# Editing a minibinder against a UspA domain-containing protein

The target was a UspA domain-containing protein from Mangrovactinospora gilvigrisea.

Target sequence: MLVVGMDGSDSSMRAAAYAGGMARRQRARIVAVYVRPLAPRWPTTAVAVAGYEQASGELAEQLIAEIRAGARRLGFHNWEFRVERGDPYTEICRIADELRADGVYVGSSTQAQRRVVGTALGASSLTLRLVRTGRWPVTVVP

Starting binder: SEMREELIRARKQGNKPLLVLQIAQFGETGKDVELVDKIIEAYKNDPEKFEKLLDEFFDKYVN

The predicted pose of the binder on its target:
Amino acid sequence: MLVVGMDGSDSSMRAAAYAGGMARRQRARIVAVYVRPLAPRWPTTAVAVAGYEQASGELAEQLIAEIRAGARRLGFHNWEFRVERGDPYTEICRIADELRADGVYVGSSTQAQRRVVGTALGASSLTLRLVRTGRWPVTVVP
Amino acid sequence: SEMREELIRARKQGNKPLLVLQIAQFGETGKDVELVDKIIEAYKNDPEKFEKLLDEFFDKYVN
């Protein structure tokens, strides 16, 4: 069982492709996860919140289509895509626990990594938090 | 910086949903949140205004 964190970045797509290769060799299942970010915490208008929600929903649909196309191209069928809402670290940990994941795959430069930290300079990576948790092998794909 | 490079790449790819989410992340710095709100509103309601506001944002913070 392999879990892949998705956020629309090129590196997250490469992470999915790498995990696909590993899953075929290991006869493992893949669960790809996109975590829709919560609305911005700073003051916004109701219209801006709606636009944000629309964009995150459209990105989720785009990612599902891209993963489906890539899986079809590889002839790999043992996969599932989940769309969650919340904090990427929290939701990926919850899913990896639920599925008893053997490993977690993420891109090196993901949107989710930046949102976890907020406004601080150290957009503390989702990767660093996952590694420090120490519950799964974490593969970071550039 | 890495955010700047990602904004340029998303715009080149025409990936508007991703671009909106990256610009929202910029707004979490507290910098120019009024422009960020206008961009996100226009994404929903006004494609022509969206492109104009993107040009303004890119001129100020990216290019």
């Amino acid at each position: 069982m392999l879990v892949v964190g998705m956020d629309g970045s090129d590196s997250s797509m490469r992470a999915a492709a790498y995990a696909g290769g590993m899953a075929r060799r290991q006869r493992a299942r893949i669960v790809a996860v996109y975590v829709r970010p919560l609305a911005p915490r700073w003051p916004t208008t109701a219209v801006a919140v709606a636009g944000y929600e629309q964009a995150s929903g459209e990105l989720a649909e785009q990612l599902i289509a891209e993963i489906r196309a890539g899986a079809r191209r590889l002839g790999f069928h043992n996969w599932e895509f989940r769309v969650e809402r919340g904090d990427p670290y929290t939701e990926i940990c919850r899913i990896a626990d639920e599925l008893r994941a053997d490993g977690v795959y993420v891109g090196s430069s993901t949107q989710a990594q930046r949102r976890v930290v907020g406004t601080a300079l150290g957009a503390s990576s989702l990767t660093l938090r996952l590694v420090r948790t120490g519950r799964w092998p974490v593969t970071v794909v550039p | 910086s890495e955010m700047r490079e990602e904004l340029i790449r998303a715009r080149k790819q025409g990936n508007k949903p991703l671009l909106v989410l990256q610009i929202a992340q910029f707004g979490e710095t507290g910098k120019d949140v009024e422009l960020v709100d206008k961009i996100i509103e226009a994404y929903k309601n006004d494609p022509e205004k969206f492109e104009k506001l993107l040009d303004e944002f890119f001129d100020k913070y990216v290019n």

All structures and binding effects described here were computed, and none was measured.

## Round 1: Arg6, Leu33 and Ser37

With arginine in place of the binder's Glu6, leucine in place of Val33 and serine in place of Asp37, computed binding was essentially unchanged. Position 6 lost its hydrogen bond to target Ser109 and salt bridge to Arg114. Perhaps in compensation, Leu33 reached target Pro43 as well as Trp42, and Ser37 hydrogen-bonded to target Thr44. The starting design remained the incumbent.

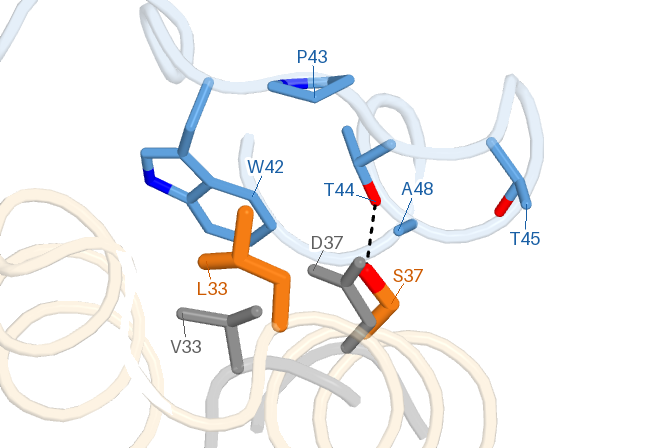
Serine in place of Asp37 and leucine in place of Val33 near target Trp42, Pro43 and Thr44, with old side chains gray, new ones orange and target residues blue. Throughout, dashed lines are the polar contacts of just the one model drawn; a bond that most other predictions lack is treated as absent in the text.

## Round 2: Tyr28 and Lys40

Tyrosine in place of Glu28 and lysine in place of Ile40 sent computed binding sharply down. The binder shifted, and position 28 exchanged target Trp42 and a salt bridge to Arg115 for Gly51. Ile40, in the third helix, had rested against target Ala48, Gly51 and Tyr52; lysine found no stable partner, plausibly because that largely nonpolar patch suited a charge poorly.

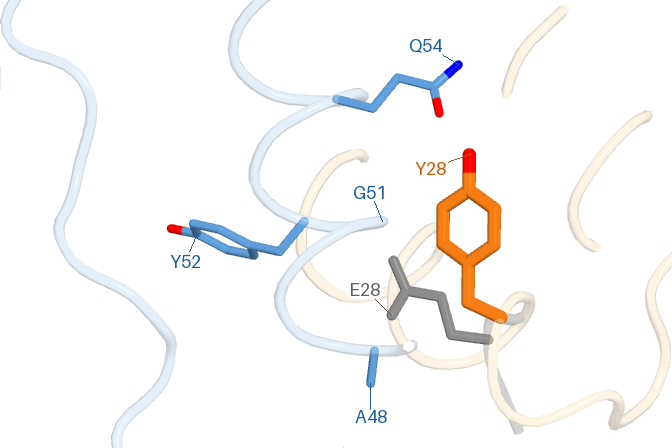
Tyrosine in place of Glu28 near target Gly51 and Tyr52, with the old binder overlaid on the new pose.

## Round 3: Asn6, Met21 and Ser37

A design with asparagine in place of Glu6, methionine in place of Leu21 and serine in place of Asp37 scored above the incumbent. Met21, in the second helix, kept leucine's contacts with target Tyr52, Ala55, Ser56 and Leu59 and added Pro37, probably through its longer, flexible chain. Ser37 hydrogen-bonded to target Trp42 and Thr44, while Asn6 only grazed the target. All three edits were carried forward, their individual contributions unresolved.

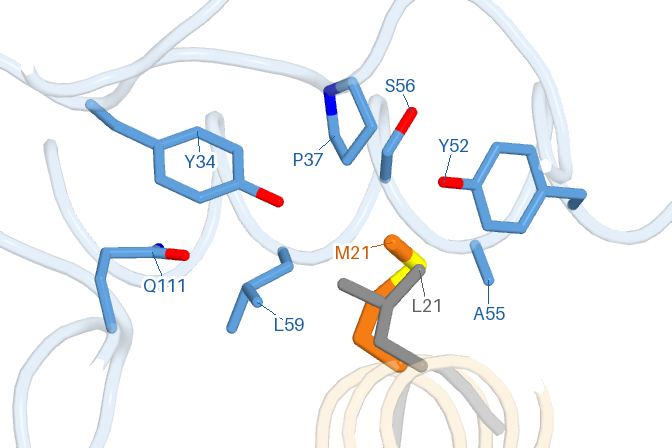
Methionine in place of Leu21 among target Pro37, Tyr52, Ala55, Ser56 and Leu59.

## Round 4: Asn3, Asn40 and Lys41

Asparagine in place of Met3, asparagine in place of Ile40 and lysine in place of Glu41 were computed to be neutral together, and the incumbent stayed. Asn40 retained only target Ala48, Lys41 lost the hydrogen bond to target Thr45, and Asn3 made only glancing contact. The contacts did not explain why these losses were tolerated.

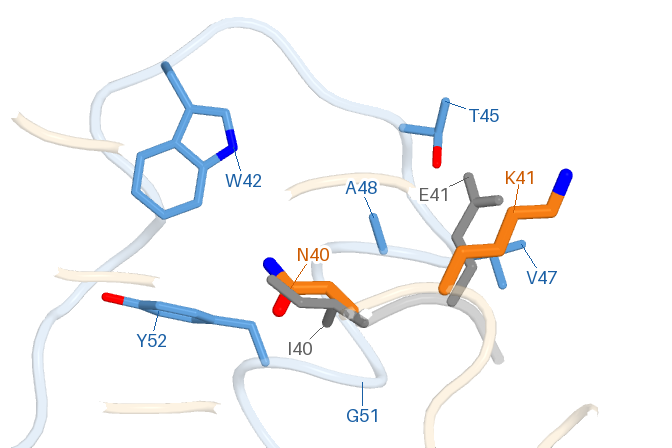
Asparagine in place of Ile40 and lysine in place of Glu41 near target Thr45, Val47 and Ala48.

## Round 5: Ser2, Phe9 and Ile18

Computed binding went down with serine in place of Glu2, phenylalanine in place of Arg9 and isoleucine in place of Leu18. Ser2 loosened the first helix's contact with target Ser109. Phe9 still lay against target Asp10, but its ring could not replace arginine's salt bridge. Ile18 kept leucine's partners, target Gly8 and Leu59.

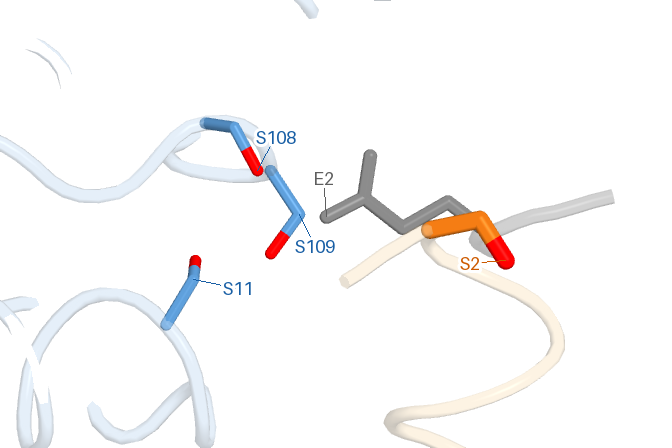
Serine in place of Glu2 near target Ser108 and Ser109.

## Round 6: Lys17 and Val21

Lysine in place of Pro17 and valine in place of Met21 were computed to be unfavorable. Lys17 added a hydrogen bond to target Gln62, but Val21 lost target Tyr52, Ala55 and Leu59, suggesting that it was too short for the site. The binder's Arg9 also lost its salt bridge to target Asp10.

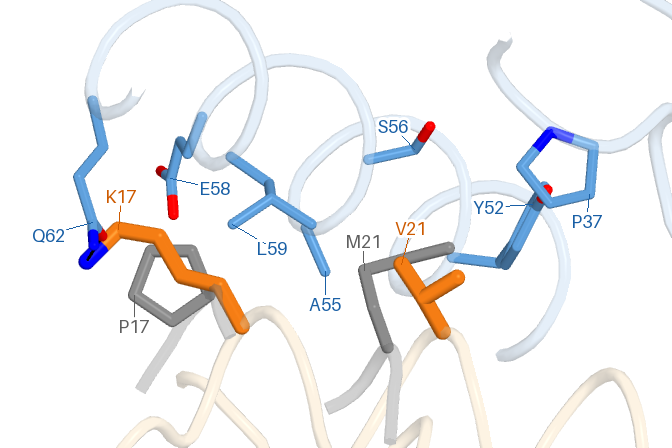
Valine in place of Met21 and lysine in place of Pro17 near target Tyr52, Leu59 and Gln62.

## Round 7: Tyr28 and Val40

The variant with tyrosine in place of Glu28 and valine in place of Ile40 scored below the incumbent. Tyr28 kept target Trp42, added Pro40 and Arg114, and hydrogen-bonded to Gln113. However, the shorter Val40 no longer reached target Trp42, and the binder's Ser37 lost its hydrogen bonds.

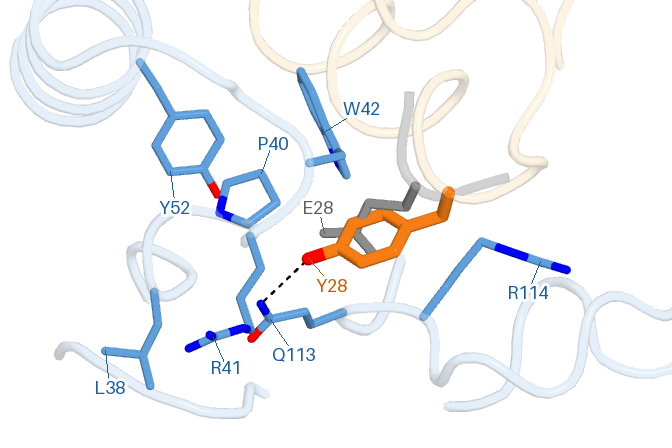
Tyrosine in place of Glu28 near target Pro40, Trp42, Gln113 and Arg114.

## Round 8: Leu28 and Val40

Leucine in place of Glu28, again with valine in place of Ile40, also lowered computed binding. Leu28 traded target Trp42 for Pro40, and Val40 again fell short of Trp42. The shared valine was a likely liability, although it was never tested alone.

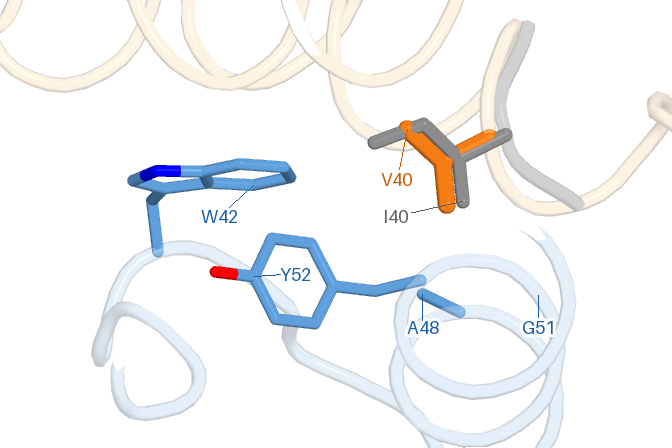
Valine in place of Ile40 near target Trp42, Ala48, Gly51 and Tyr52.

## Round 9: Ser9 and Ser11

With serine in place of both Arg9 and Arg11, computed binding went up. The binder's Ser9 replaced the salt bridge to target Asp10 with a hydrogen bond, while position 11 had no lasting target contact before or after. Removing positive charge may have helped against this arginine-rich target, but the contacts did not settle the cause. This design became the incumbent.

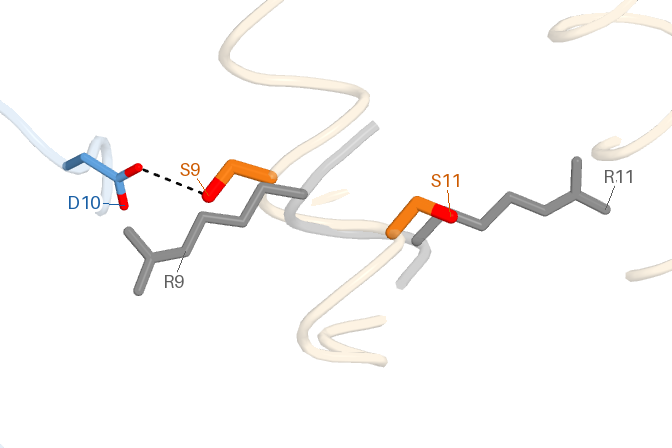
Serine in place of Arg9 and Arg11, with target Asp10.

## Round 10: Arg2 and Met33

Arginine in place of Glu2 and methionine in place of Val33 scored level with the incumbent and were not kept. Arg2 retained target Ser109 and hydrogen-bonded to Ser108, a gain possibly offset by the like charge of nearby target Arg14. Met33 preserved the nonpolar contact with target Trp42.

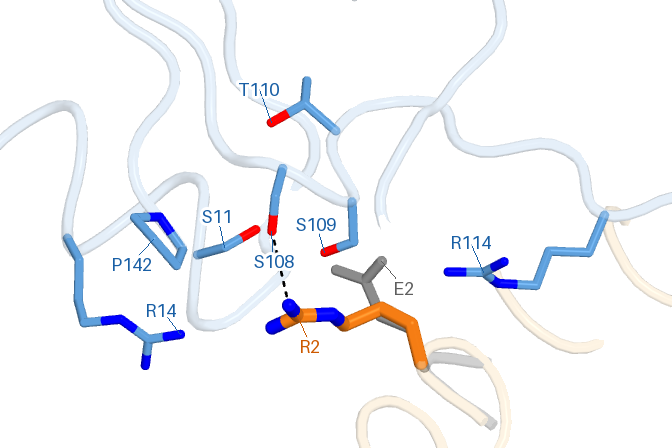
Arginine in place of Glu2 near target Arg14, Ser108 and Ser109.

## Round 11: Lys1, Ser2 and Thr9

Lysine in place of Ser1, serine in place of Glu2 and threonine in place of Ser9 were computed to be unfavorable. Position 1 stayed off the target, Ser2 lost target Ser109, and Thr9, despite its hydroxyl, no longer hydrogen-bonded to target Asp10. The first helix thus appeared less well anchored.

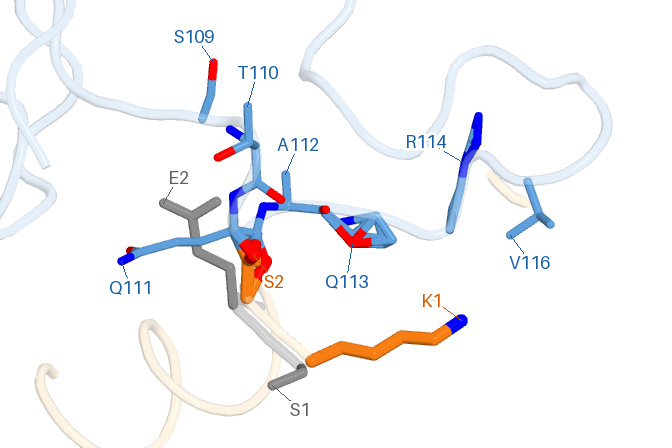
Serine in place of Glu2 and lysine in place of Ser1 near target Ser109 and Thr110.

## Round 12: Tyr21 and Tyr28

Computed binding went down steeply with tyrosine in place of both Met21 and Glu28. Tyr21 retained only target Pro37, suggesting that a rigid ring could not fit where methionine had. Tyr28 hydrogen-bonded to the backbone of target Arg41 and added Trp42, Arg114 and Val116, but the binder's Ser37 lost its bond to Trp42.

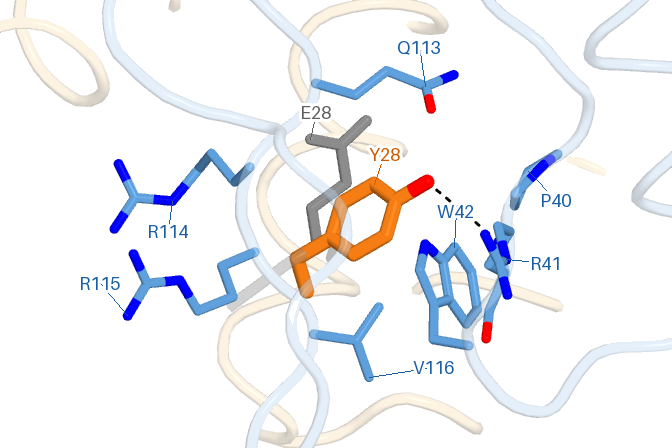
Tyrosine in place of Glu28 near target Arg41, Trp42, Arg114 and Val116.

## Round 13: Asp2, Leu21 and Lys40

With aspartate in place of Glu2, leucine in place of Met21 and lysine in place of Ile40, the design scored far below the incumbent. Its placement was too uncertain for contacts to be assigned. Leu21 had been accommodated in the starting design, so suspicion fell mainly on Lys40, which had also accompanied the large drop in round 2.

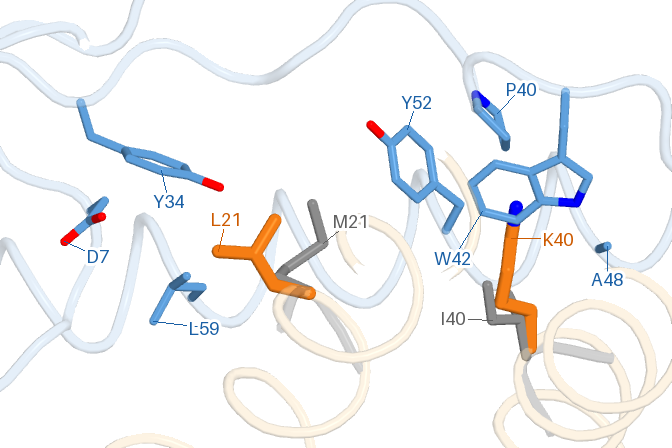
Leucine in place of Met21 and lysine in place of Ile40, overlaid on the earlier pose near target Trp42, Tyr52 and Leu59.

## Round 14: Lys6 and Lys33

Lysine in place of both Asn6 and Val33 was computed to be strongly unfavorable. Position 6 stayed marginal, brushing target Thr110. Lys33 still touched target Trp42, but the binder's Ser37 lost its bond to that residue and Met21 lost target Leu59. Since Arg6, Leu33 and Met33 had been tolerated, charge at position 33 was the likelier cause.

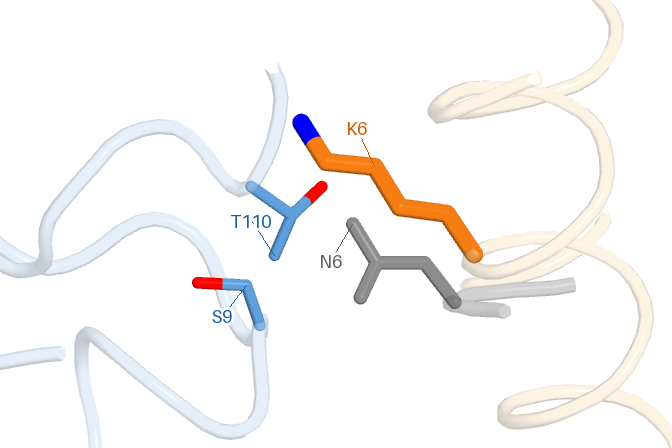
Lysine in place of Asn6 near target Ser9 and Thr110.

## Round 15: Tyr28 and Ala44

Tyrosine in place of Glu28 and alanine in place of Lys44 left computed binding about level, so the incumbent stood. Position 28 moved from target Arg41 to Trp42, Gln113 and Arg114, while Ala44 gave up the salt bridge to target Glu58. These changes may have cancelled, and the result suggested that Tyr28 alone did not explain the earlier drops.

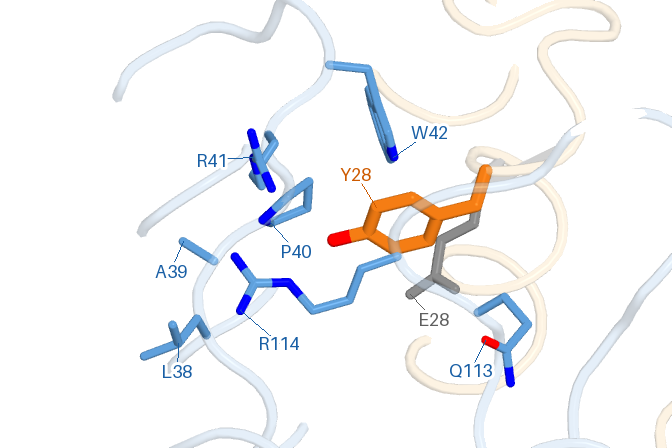
Tyrosine in place of Glu28 near target Trp42, Gln113 and Arg114.

## Round 16: Asn2 and Asn18

Asparagine in place of both Glu2 and Leu18 brought computed binding down. Asn2 lost target Ser109. Asn18 gained a hydrogen bond to the backbone of target Gly8 but lost Leu59, apparently a poor exchange for hydrophobic packing.

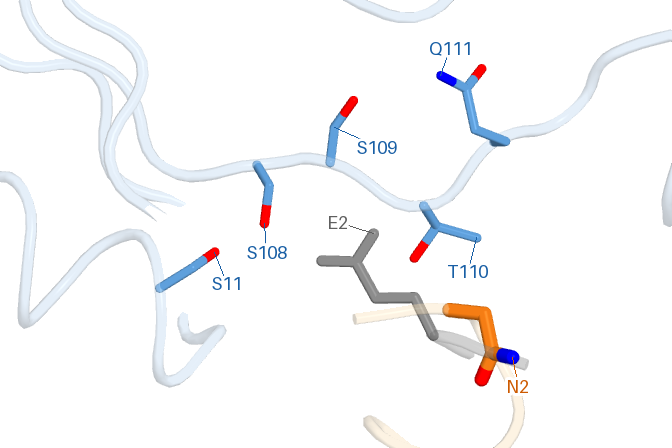
Asparagine in place of Glu2 near target Ser108, Ser109 and Thr110.

## The final design

The round 9 design was the best overall, scoring above the start with a confidently predicted interface. It carried Asn6, Met21 and Ser37 from round 3, together with Ser9 and Ser11.

Final sequence: SEMRENLISASKQGNKPLLVMQIAQFGETGKDVELVSKIIEAYKNDPEKFEKLLDEFFDKYVN

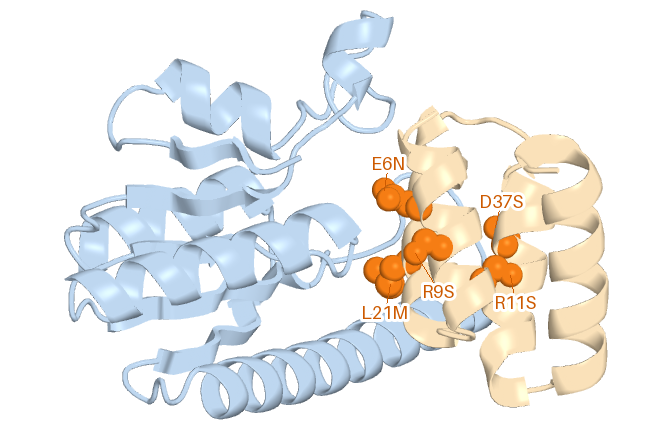
The final complex, with the target pale blue, the binder pale orange and side chains that differ from the start as orange spheres.

## What the target wants from a binder

The predictions favored a nonpolar core in which binder Pro17, Leu18, Val20, Met21, Ala24 and Ile40 covered the target helix from Ala48 to Leu59. Position 21 did best with flexible methionine and position 40 with isoleucine, although one Asn40 design held level. Target Trp42 suited nonpolar neighbors at binder positions 33 and 36.

Around this core, the favored design placed small hydrogen-bonding side chains, binder Ser9 and Ser37, against target Asp10 and against Trp42 and Thr44, respectively. Binder Glu41 bonded to target Thr45, and binder Tyr43 and Lys44 to target Glu58. Position 2 appeared to need a long polar side chain, glutamate or arginine, to reach target Ser109.

Because edits were always combined, the cautions are inferences. The predictions most disfavored designs with lysine at 33 or 40 or tyrosine at 21, and also disfavored those with valine at 21 or 40, short side chains at 2, or replacements for Leu18. Extra contacts from tyrosine at 28 never came with a computed gain.